# Fitting an antibody to molybdopterin converting factor subunit 1

How do you grip a surface where oily and charged side chains sit side by side? This largely helical site on archaeal molybdopterin converting factor subunit 1 mixes leucine, methionine and proline with acids, an asparagine and a lysine. Covering the nonpolar groups risks cutting their polar neighbours off from water.

Target sequence: MLLKVKYFARFRELAGKGEEDFEVGDGINVLDLKKMILNDHPLLLSYESSMIVARNDNFARDEEYLRAGDEIDFFPPVSGG

Starting antibody Fv: VH: QVQLKESGPGLVAPSQSLSITCTVSGFSLQIYNVNWVRQPPGKGLEWLGMIKYSGTELYNSALKSRLSISKDNSKSQVFLKMNSLHTDDTARYYCARNDRYKMDYWGQGTTLTVSS VL: DIQMTQSPASLSASVGETVTITCRASGNADNLLAWYQQKQGKSPQLLVYYADELADGVPSRFSGSGSGTQYSLKINSLQPEDFGSYYCQHEDTTSVTFGGGTKLEIK

Structure prediction before any mutation:
């Protein structure tokens, strides 16, 4: 299935791009995608536990399964509390 | 329980081809990458290549012309093929799960002897 | 490709001693450095990843450190089960490279 992945704020610089298409197999959840993203973008590794993920403009939990055509957005943590 | 198990021919003549199968369980090849690593007797570890979850293949540049890695996600199998074998290719061959720049689970390895 | 130079190639030590094994990278490894232990006749096992993170179940007498081009594995108070071979490993998005290995032998 094809996904649209977008990187926001500092993650654009750390990933070296603002967006990319991601082709993955069926039965993949948000946690699985996070692992794949980190395998491709090592400068994001330190944010693994603190990054914010949105699926189609809603905050996404790790357990949510992905569907073809989904947009997945990655944000750095909100600082300042 | 994450497991990897290599299966190969054991003994092969020079100039022939090697085929080794890595059968995995406890994880999905659609999520994790898999490495191939060999170790000649009494020598160190040598990385051969990797197949990514996407099917993208990476190879050790010194061996690339002789190597082919493929997989079958539905059978949970990764395949290593090496052509034009030499006696120097005698080694123990491992497959290992790759997770974010480290090899966290290894198979037991299978020994290949290249001899007449 | 970044090459890994591991030293020493062999090391003799007694139970209870503290030893240090080093790896030098030919370029910045960005802390993407792992250490593996291989006991005689066994498969390698992950000890340390990301330069200083212990893998699950690894005793606290093992520690990793370093950054940039210089990395170390330290083993405090050697136990009989610690003898064997040790390898460092670096991975980037295009390749994986092992150090040459260190054989740790009982004195």
């Amino acid at each position: 299935m094809l996904l649209k992945v977008k990187y926001f704020a500092r993650f654009r610089e750390l990933a070296g791009k603002g967006e990319e298409d991601f082709e993955v197999g069926d039965g993949i959840n948000v946690l699985d995608l996070k692992k794949m993203i980190l395998n491709d973008h090592p400068l994001l590794l330190s944010y693994e536990s603190s990054m914010i993920v949105a699926r189609n403009d809603n905050f996404a939990r790790d357990e949510e399964y992905l569907r073809a055509g989904d947009e997945i957005d990655f944000f750095p943590p909100v600082s300042g509390g | 329980q994450v497991q990897l198990k290599e299966s190969g021919p054991g003994l092969v003549a020079p100039s022939q081809s090697l085929s080794i199968t890595c059968t995995v369980s406890g994880f999905s090849l659609q999520i994790y990458n898999v490495n191939w690593v060999r170790q000649p007797p009494g020598k160190g570890l040598e990385w051969l290549g990797m197949i990514k979850y996407s099917g993208t293949e990476l190879y050790n540049s010194a061996l690339k012309s002789r190597l082919s890695i493929s997989k079958d996600n539905s059978k949970s199998q990764v395949f290593l093929k090496m052509n034009s074998l030499h006696t120097d290719d005698t080694a123990r061959y491992y497959c290992a799960r790759n997770d974010r720049y480290k090899m966290d689970y290894w198979g037991q390895g299978t020994t290949l002897t290249v001899s007449s | 490709d970044i090459q890994m130079t591991q030293s020493p190639a062999s090391l003799s030590a007694s139970v209870g001693e503290t030893v240090t094994i080093t790896c030098r990278a030919s370029g910045n490894a960005d802390n993407l450095l792992a250490w593996y232990q291989q006991k005689q006749g066994k498969s390698p096992q992950l000890l340390v990843y990301y330069a200083d993170e212990l893998a699950d179940g690894v005793p606290s007498r093992f520690s990793g450190s370093g950054s940039g081009t210089q990395y170390s594995l330290k083993i405090n108070s050697l136990q009989p089960e610690d003898f064997g071979s040790y390898y460092c490993q670096h991975e980037d998005t295009t390749s994986v490279t092992f150090g040459g290995g260190t054989k740790l032998e009982i004195k």

Every structure and outcome here comes from computation, and none from experiment. Antibody residues are marked HC (heavy chain) or LC (light chain) and numbered sequentially along each chain, without an antibody numbering scheme. Each round makes its swaps on the best design so far, called the template.

## Round 1: HC I31V and HC Y53F

Q: HC I31, in CDR-H1, rests against target I28, D32 and M36. HC Y53, in CDR-H2, touches target F22 and M36 and hydrogen-bonds to D40. True or false: HC I31V with HC Y53F strengthens predicted binding.

A: False; predicted binding gets weaker, and the starting design remains the template. No reliable pose emerges. One swap removes a methyl group and the other a hydrogen-bonding hydroxyl, so either could be responsible.

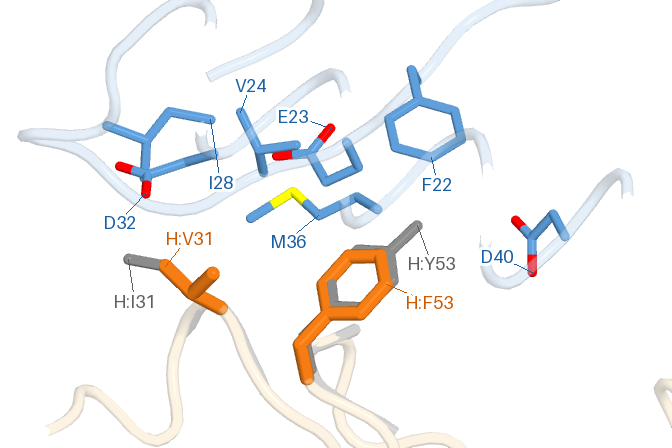
HC I31V and HC Y53F, with old side chains gray, new ones orange, and target residues including F22, I28, M36 and D40 blue. Each close-up shows one of several predicted models, with close polar atoms joined by dashes; only those that persist from model to model count as bonds in the text.

## Round 2: HC I31N

Q: HC I31 lies against target I28, D32 and M36. Would HC I31N disrupt modelled binding?

A: Yes, modelled binding weakens, so the template stays. The variant cannot be placed with confidence, but a polar amide probably suits the oily target I28 and M36 poorly.

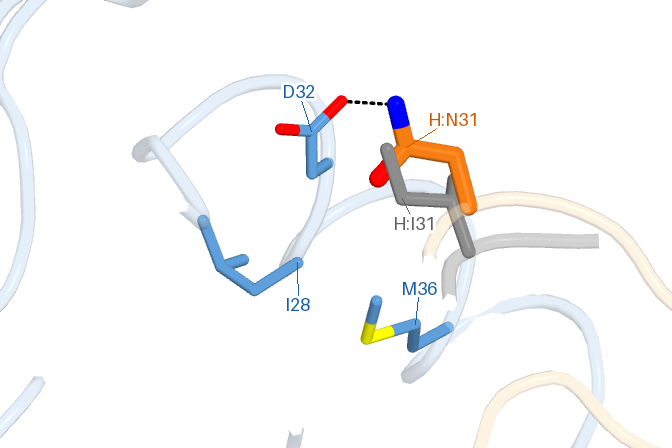
HC I31N beside target I28, D32 and M36.

## Round 3: HC Y53L and LC Y50V

Q: HC Y53 meets target F22, M36 and D40, while LC Y50, in CDR-L2, leans on target L45. Is HC Y53L with LC Y50V positive, negative or null for predicted affinity?

A: Negative, most likely, and neither swap is kept. The pose is uncertain. Replacing both rings with shorter side chains may loosen the packing, though the two effects cannot be separated.

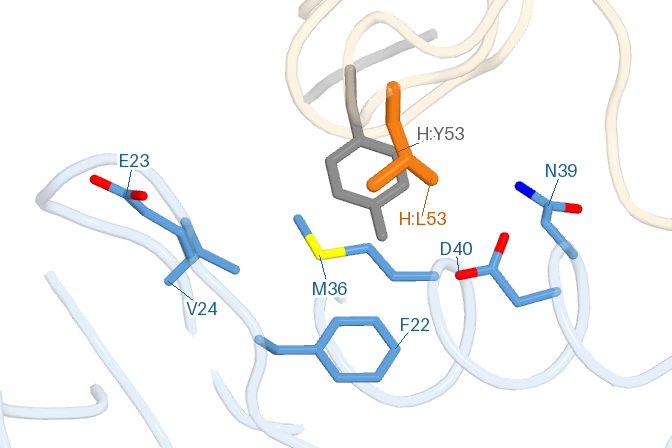
HC Y53L near target F22, M36 and D40.

## Round 4: LC L32V

Q: LC L32, in CDR-L1, sits against target P42. Does computed binding rise after LC L32V?

A: No, computed binding falls, and leucine stays. There is no trustworthy pose to inspect, but valine may be too short to reach the proline ring.

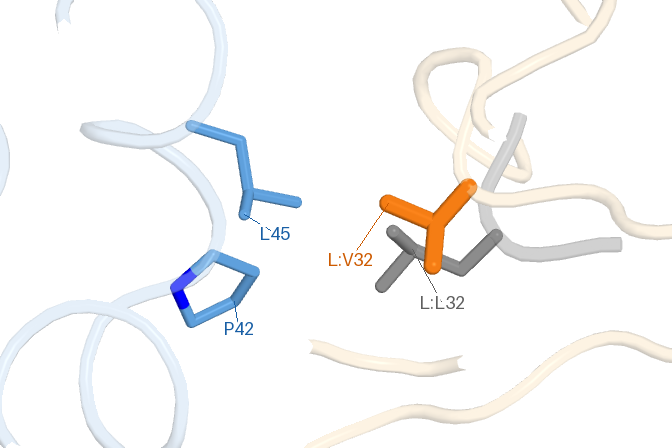
LC L32V with target P42 and L45.

## Round 5: HC Y53V and HC Y101N

Q: HC Y53 contacts target F22, M36 and D40. HC Y101, in CDR-H3, hydrogen-bonds to the backbone of target L38 and N39 and covers N39, P42 and L45. Does HC Y53V with HC Y101N improve or worsen predicted binding?

A: Neither; the prediction looks neutral, and the template stands. HC V53 touches target D40, HC N101 only grazes target L45, and LC L32 and LC T93 leave target P42. Gains elsewhere may compensate: HC Q30 hydrogen-bonds to the backbone of target G25, while HC I31 meets target K35 and forms a backbone hydrogen bond to N39.

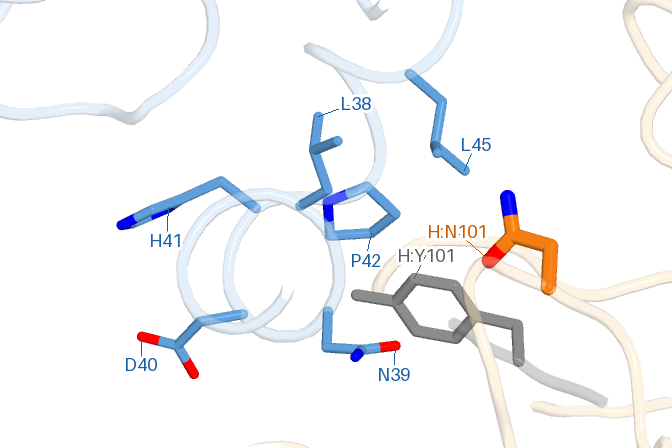
HC Y101N among target L38, N39, P42 and L45.

## Round 6: HC Y53H

Q: HC Y53 lies against target F22 and M36 and hydrogen-bonds to D40. Frankly, is HC Y53H bad news for modelled binding?

A: No, good news: modelled binding rises, and this becomes the template. Histidine gives up target F22 but keeps M36 and the D40 bond. HC Q30 gains the backbone bond at target G25, HC I31 reaches target K35, and LC L32 slips off target P42. HC R100 also no longer sits close to the like-charged target K35. The smaller polar ring probably lets the antibody settle more comfortably.

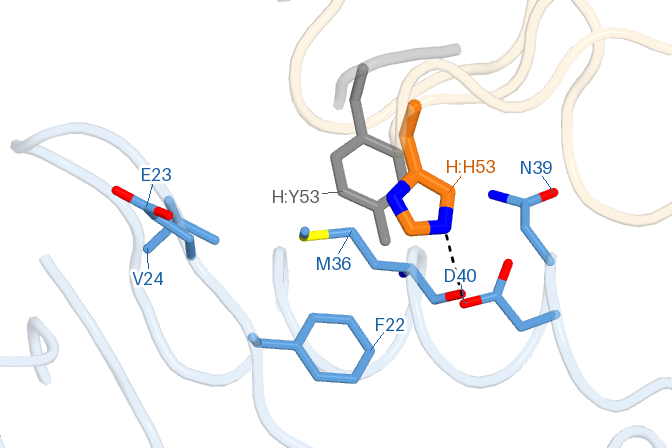
HC Y53H beside target F22, M36 and D40.

## Round 7: HC Q30R and HC H53Y

Q: HC Q30, in CDR-H1, hydrogen-bonds to the backbone of target G25, and HC H53 engages target M36 and D40. True or false: HC Q30R with HC H53Y strengthens predicted binding.

A: False; predicted binding gets much weaker, and both swaps are dropped. No dependable pose is found. Restoring tyrosine presumably undoes the previous gain, and the long, charged arginine may add a penalty.

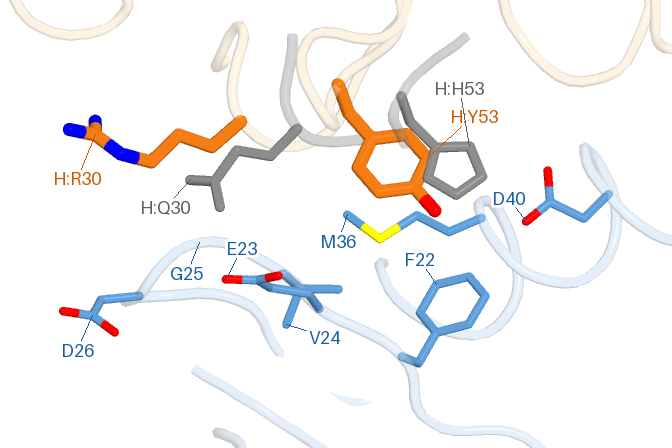
HC Q30R and HC H53Y with target G25, D26, M36 and D40.

## Round 8: HC R100K

Q: HC R100, in CDR-H3, lies along target L38 and L45, forms a salt bridge with E48 and makes a backbone hydrogen bond to N39. Would HC R100K disrupt computed binding?

A: No, computed binding looks undisturbed, though the template keeps arginine. Lysine preserves these interactions and also presses against target E48, suggesting that either long, positive side chain serves.

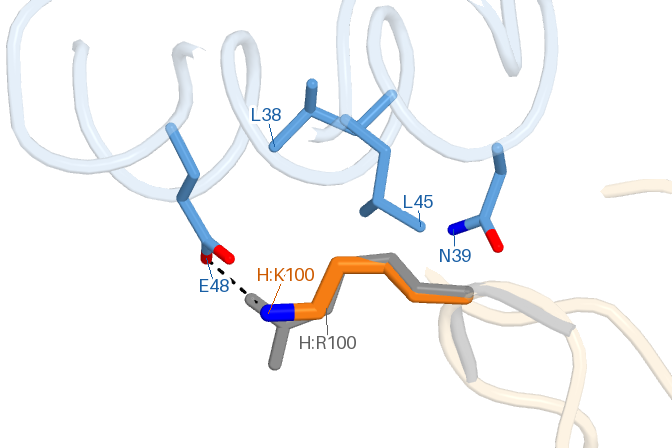
HC R100K among target L38, N39, L45 and E48.

## Round 9: HC N33Q and HC D99P

Q: HC N33, in CDR-H1, and HC D99, in CDR-H3, only brush target N39. How would you rate HC N33Q with HC D99P for predicted affinity: positive, negative or null?

A: Strongly negative, most likely, so the template is unchanged. The pose is unreliable, and the faint original contacts do not explain the loss. Proline might distort its loop, or glutamine might crowd its neighbours.

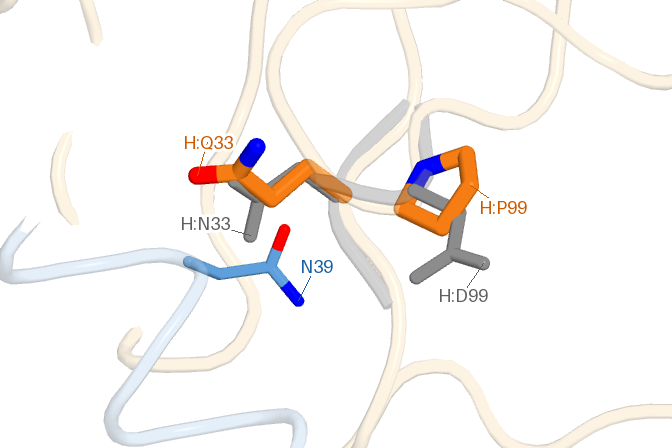
HC N33Q and HC D99P near target N39, with the variant laid onto the earlier design's pose.

## Round 10: HC Q30T and HC H53Y

Q: HC Q30 bonds to the backbone of target G25, and HC H53 meets target M36 and D40. Does modelled binding rise after HC Q30T with HC H53Y?

A: No, modelled binding falls, and the template holds. HC T30 loses the bond and merely skims target M36. HC Y53 regains target F22 and HC K52 forms a salt bridge with target D40, but target K35 trades its contact with HC I31 for closeness to HC R100. That repulsion and the lost bond may outweigh the gains.

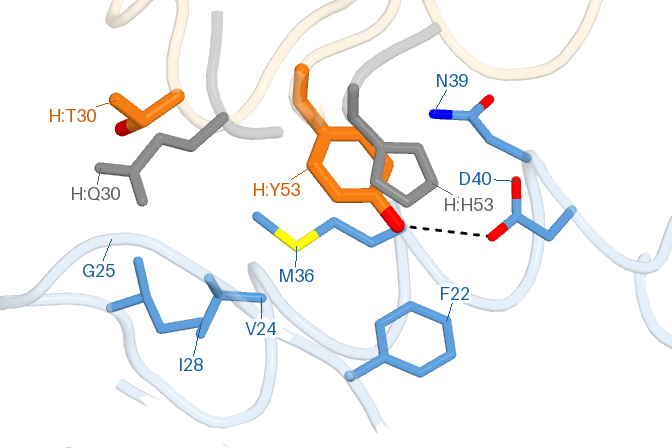
HC Q30T and HC H53Y near target F22, G25, M36 and D40.

## Round 11: HC D99G and HC Y101K

Q: HC D99 hardly meets target N39, whereas HC Y101 covers target N39, P42 and L45 and bonds to the nearby backbone. Does HC D99G with HC Y101K improve or worsen predicted binding?

A: It worsens predicted binding greatly, and neither swap survives. With no convincing pose, the cause is uncertain: glycine may slacken the loop, and lysine puts a charge where a broad ring covers nonpolar surface.

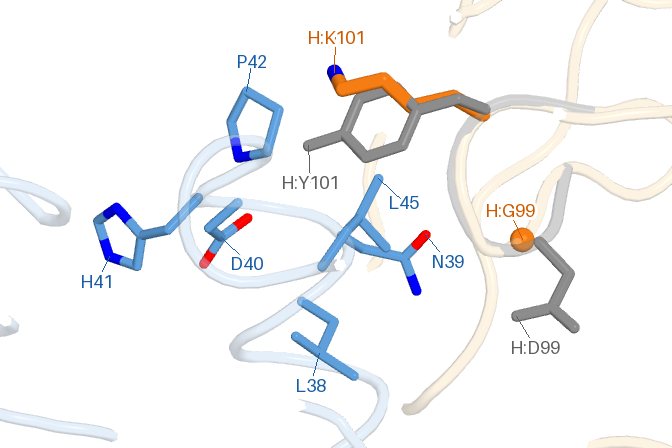
HC D99G and HC Y101K near target N39, P42 and L45, with the variant overlaid on the earlier design's pose.

## Round 12: LC L32M

Q: In this template, LC L32 only grazes target P42 and L45. Is LC L32M bad news for computed binding?

A: Yes, computed binding suffers, and leucine stays. Methionine makes fuller contact with both target residues, so contacts alone do not explain the result. Holding its flexible chain still may cost more than the packing returns.

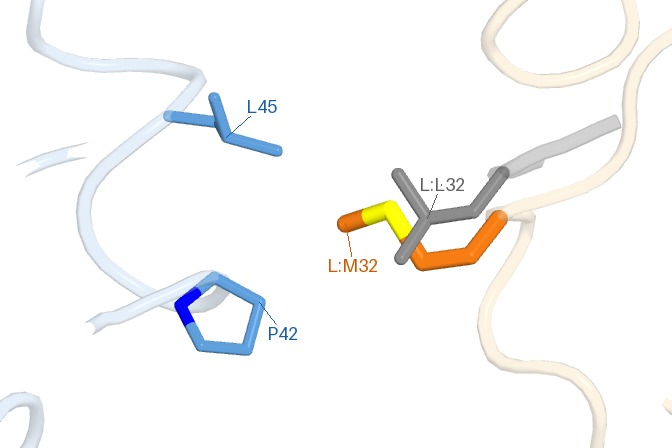
LC L32M beside target P42 and L45.

## Round 13: HC Y32N and HC Y101W

Q: HC Y32, in CDR-H1, hydrogen-bonds to target K35. HC Y101 bonds to the backbone of target L38 and N39 and covers N39, P42 and L45. True or false: HC Y32N with HC Y101W strengthens predicted binding.

A: True, predicted binding improves, and both swaps enter the template. HC N32 gives up target K35 and just brushes N39. HC W101 loses the bond to target N39, keeps the one to L38 and extends its packing to D40. HC I31 gains a backbone bond to target N39, HC R100 presses against target E48, and LC L32 returns to target P42. The broader ring may cover this patch better while the smaller asparagine makes room, but neither swap can be credited alone.

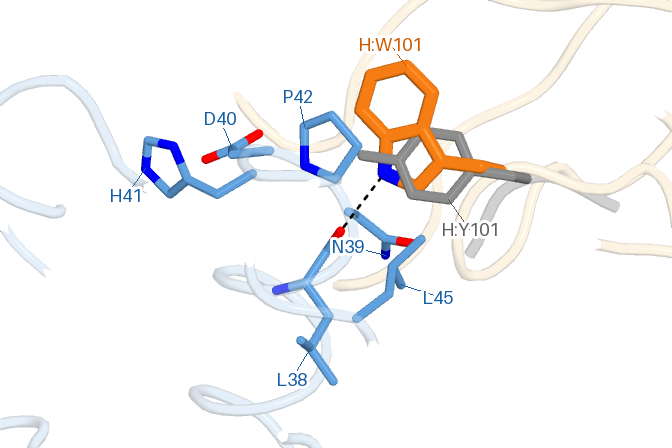
HC Y101W among target L38, N39, D40, P42 and L45.

## Round 14: HC I31A

Q: HC I31 now touches target I28, D32, K35 and M36, with a backbone bond to N39. Would HC I31A disrupt modelled binding?

A: Yes, modelled binding weakens, and isoleucine stays. Alanine keeps the backbone bond but loses target I28 and K35, probably because it is too short. HC W101 also leaves target D40, and HC R97 comes near the like-charged target K35.

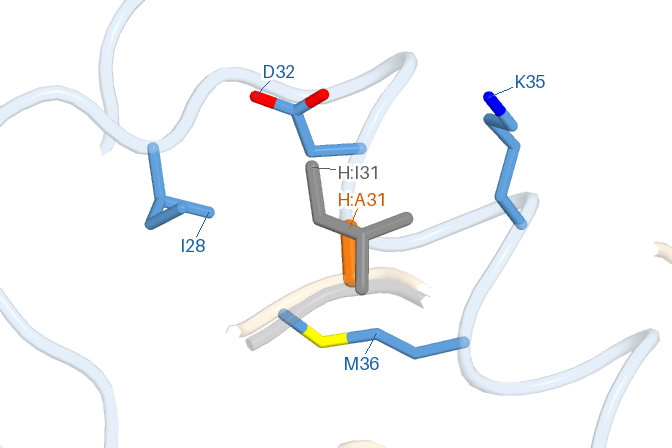
HC I31A with target I28, D32, K35 and M36.

## Round 15: HC M103I

Q: HC M103, in CDR-H3, makes no lasting contact with the target. Is HC M103I positive, negative or null for predicted affinity?

A: Positive, most likely, and the swap joins the template. Isoleucine makes no lasting contact either, so the interface offers no direct explanation. A stiffer, branched side chain may steady the loop that carries HC R100 and HC W101.

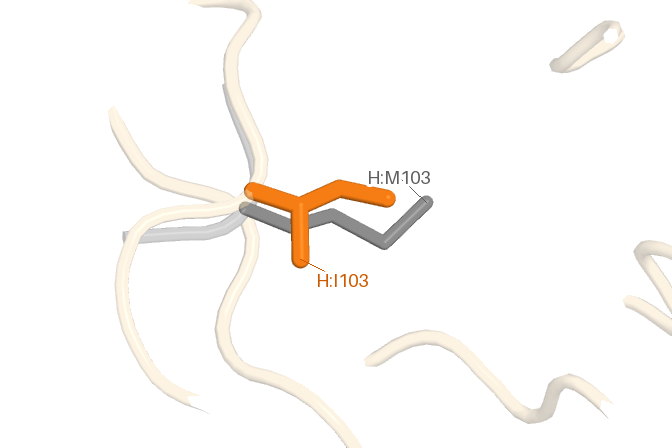
HC M103I, with no target residue close enough to be drawn.

## Round 16: LC L32G

Q: LC L32 rests on target P42. Does computed binding rise after LC L32G?

A: No, computed binding falls, and the template keeps leucine. Glycine holds no persistent contact with the target, and uncovering the proline ring probably accounts for the loss.

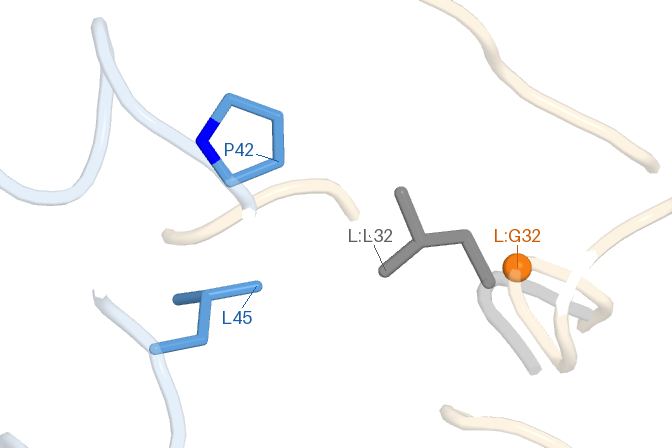
LC L32G near target P42 and L45.

## Round 17: HC R100E and LC L32V

Q: HC R100 pairs with target E48, lies along L38 and L45 and bonds to N39, while LC L32 touches target P42. Does HC R100E with LC L32V improve or worsen predicted binding?

A: It worsens predicted binding sharply, and both swaps are discarded. HC E100 keeps the leucine contacts and backbone bond but now faces the like-charged target E48, and LC V32 loses target P42. New salt bridges from HC E100 and HC D99 to target K35 do not rescue the design. Repulsion is a plausible cause, though round 4 shows that the valine can hurt by itself.

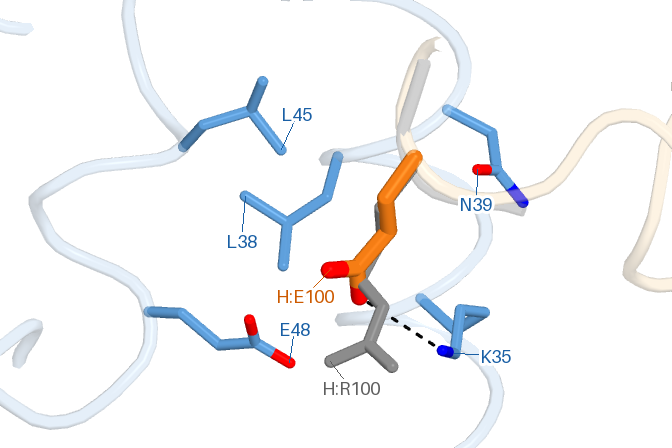
HC R100E among target K35, L38, L45 and E48.

## Round 18: HC I31M

Q: In the current template, HC I31 touches target D32 and K35 and makes a backbone bond to N39. Honestly, is HC I31M bad news for modelled binding?

A: Yes, modelled binding suffers badly, and isoleucine stays. Methionine touches target I28, D32 and M36 but loses K35 and the N39 bond, while HC R100 again sits near target K35. The longer, unbranched chain may push the loop out of position.

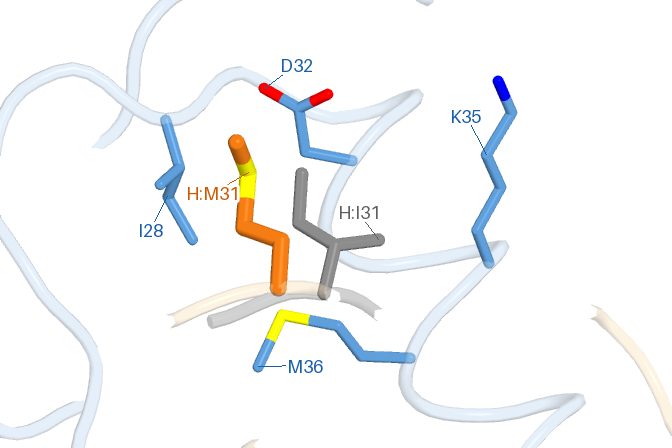
HC I31M beside target I28, D32, K35 and M36.

## What this target wants

The best design is the template from round 15, carrying HC Y32N, HC Y53H, HC Y101W and HC M103I with an unchanged light chain. Its predicted binding is far better than that of the starting design, and its interface is modelled with confidence.

Final sequence: VH: QVQLKESGPGLVAPSQSLSITCTVSGFSLQINNVNWVRQPPGKGLEWLGMIKHSGTELYNSALKSRLSISKDNSKSQVFLKMNSLHTDDTARYYCARNDRWKIDYWGQGTTLTVSS VL: DIQMTQSPASLSASVGETVTITCRASGNADNLLAWYQQKQGKSPQLLVYYADELADGVPSRFSGSGSGTQYSLKINSLQPEDFGSYYCQHEDTTSVTFGGGTKLEIK

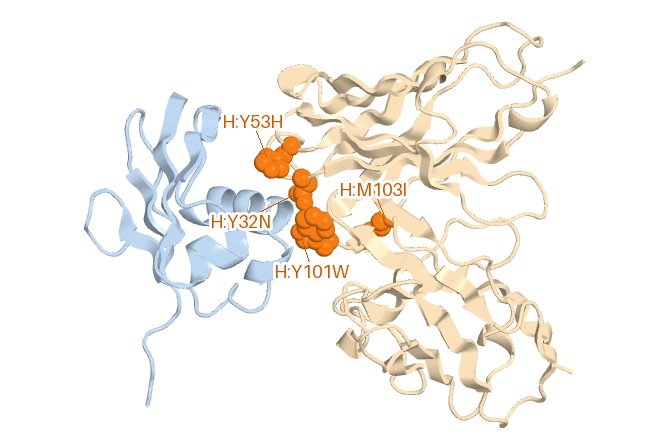
The whole final complex, with the target pale blue, the binder pale orange and side chains that differ from the start as orange spheres.

Along the target helix, the predictions favor isoleucine at HC 31, against target D32 and K35 and with a backbone bond to N39. They favor histidine at HC 53, a compact polar ring that covers target M36 and bonds to D40. Glutamine at HC 30 reaches the backbone of target G25, although its contribution is never isolated.

In CDR-H3, they favor a long positive side chain at HC 100, arginine or lysine, crossing target L38 and L45 to pair with E48. Tryptophan at HC 101, accompanied by asparagine at HC 32, suits the patch around target P42, and isoleucine at HC 103 helps without steady target contact. LC L32 and LC Y50 complete the cover over target P42 and L45.

The predictions argue against smaller, polar or more flexible replacements at HC 31, and against valine, glycine or methionine at LC 32. Paired swaps also cast doubt on an acid at HC 100, lysine at HC 101, and proline or glycine at HC 99. Positive charge close to target K35 recurs in poorer designs and is probably best avoided. Extra packing or a new salt bridge does not guarantee a better prediction, so judge each swap by what happens across the whole interface.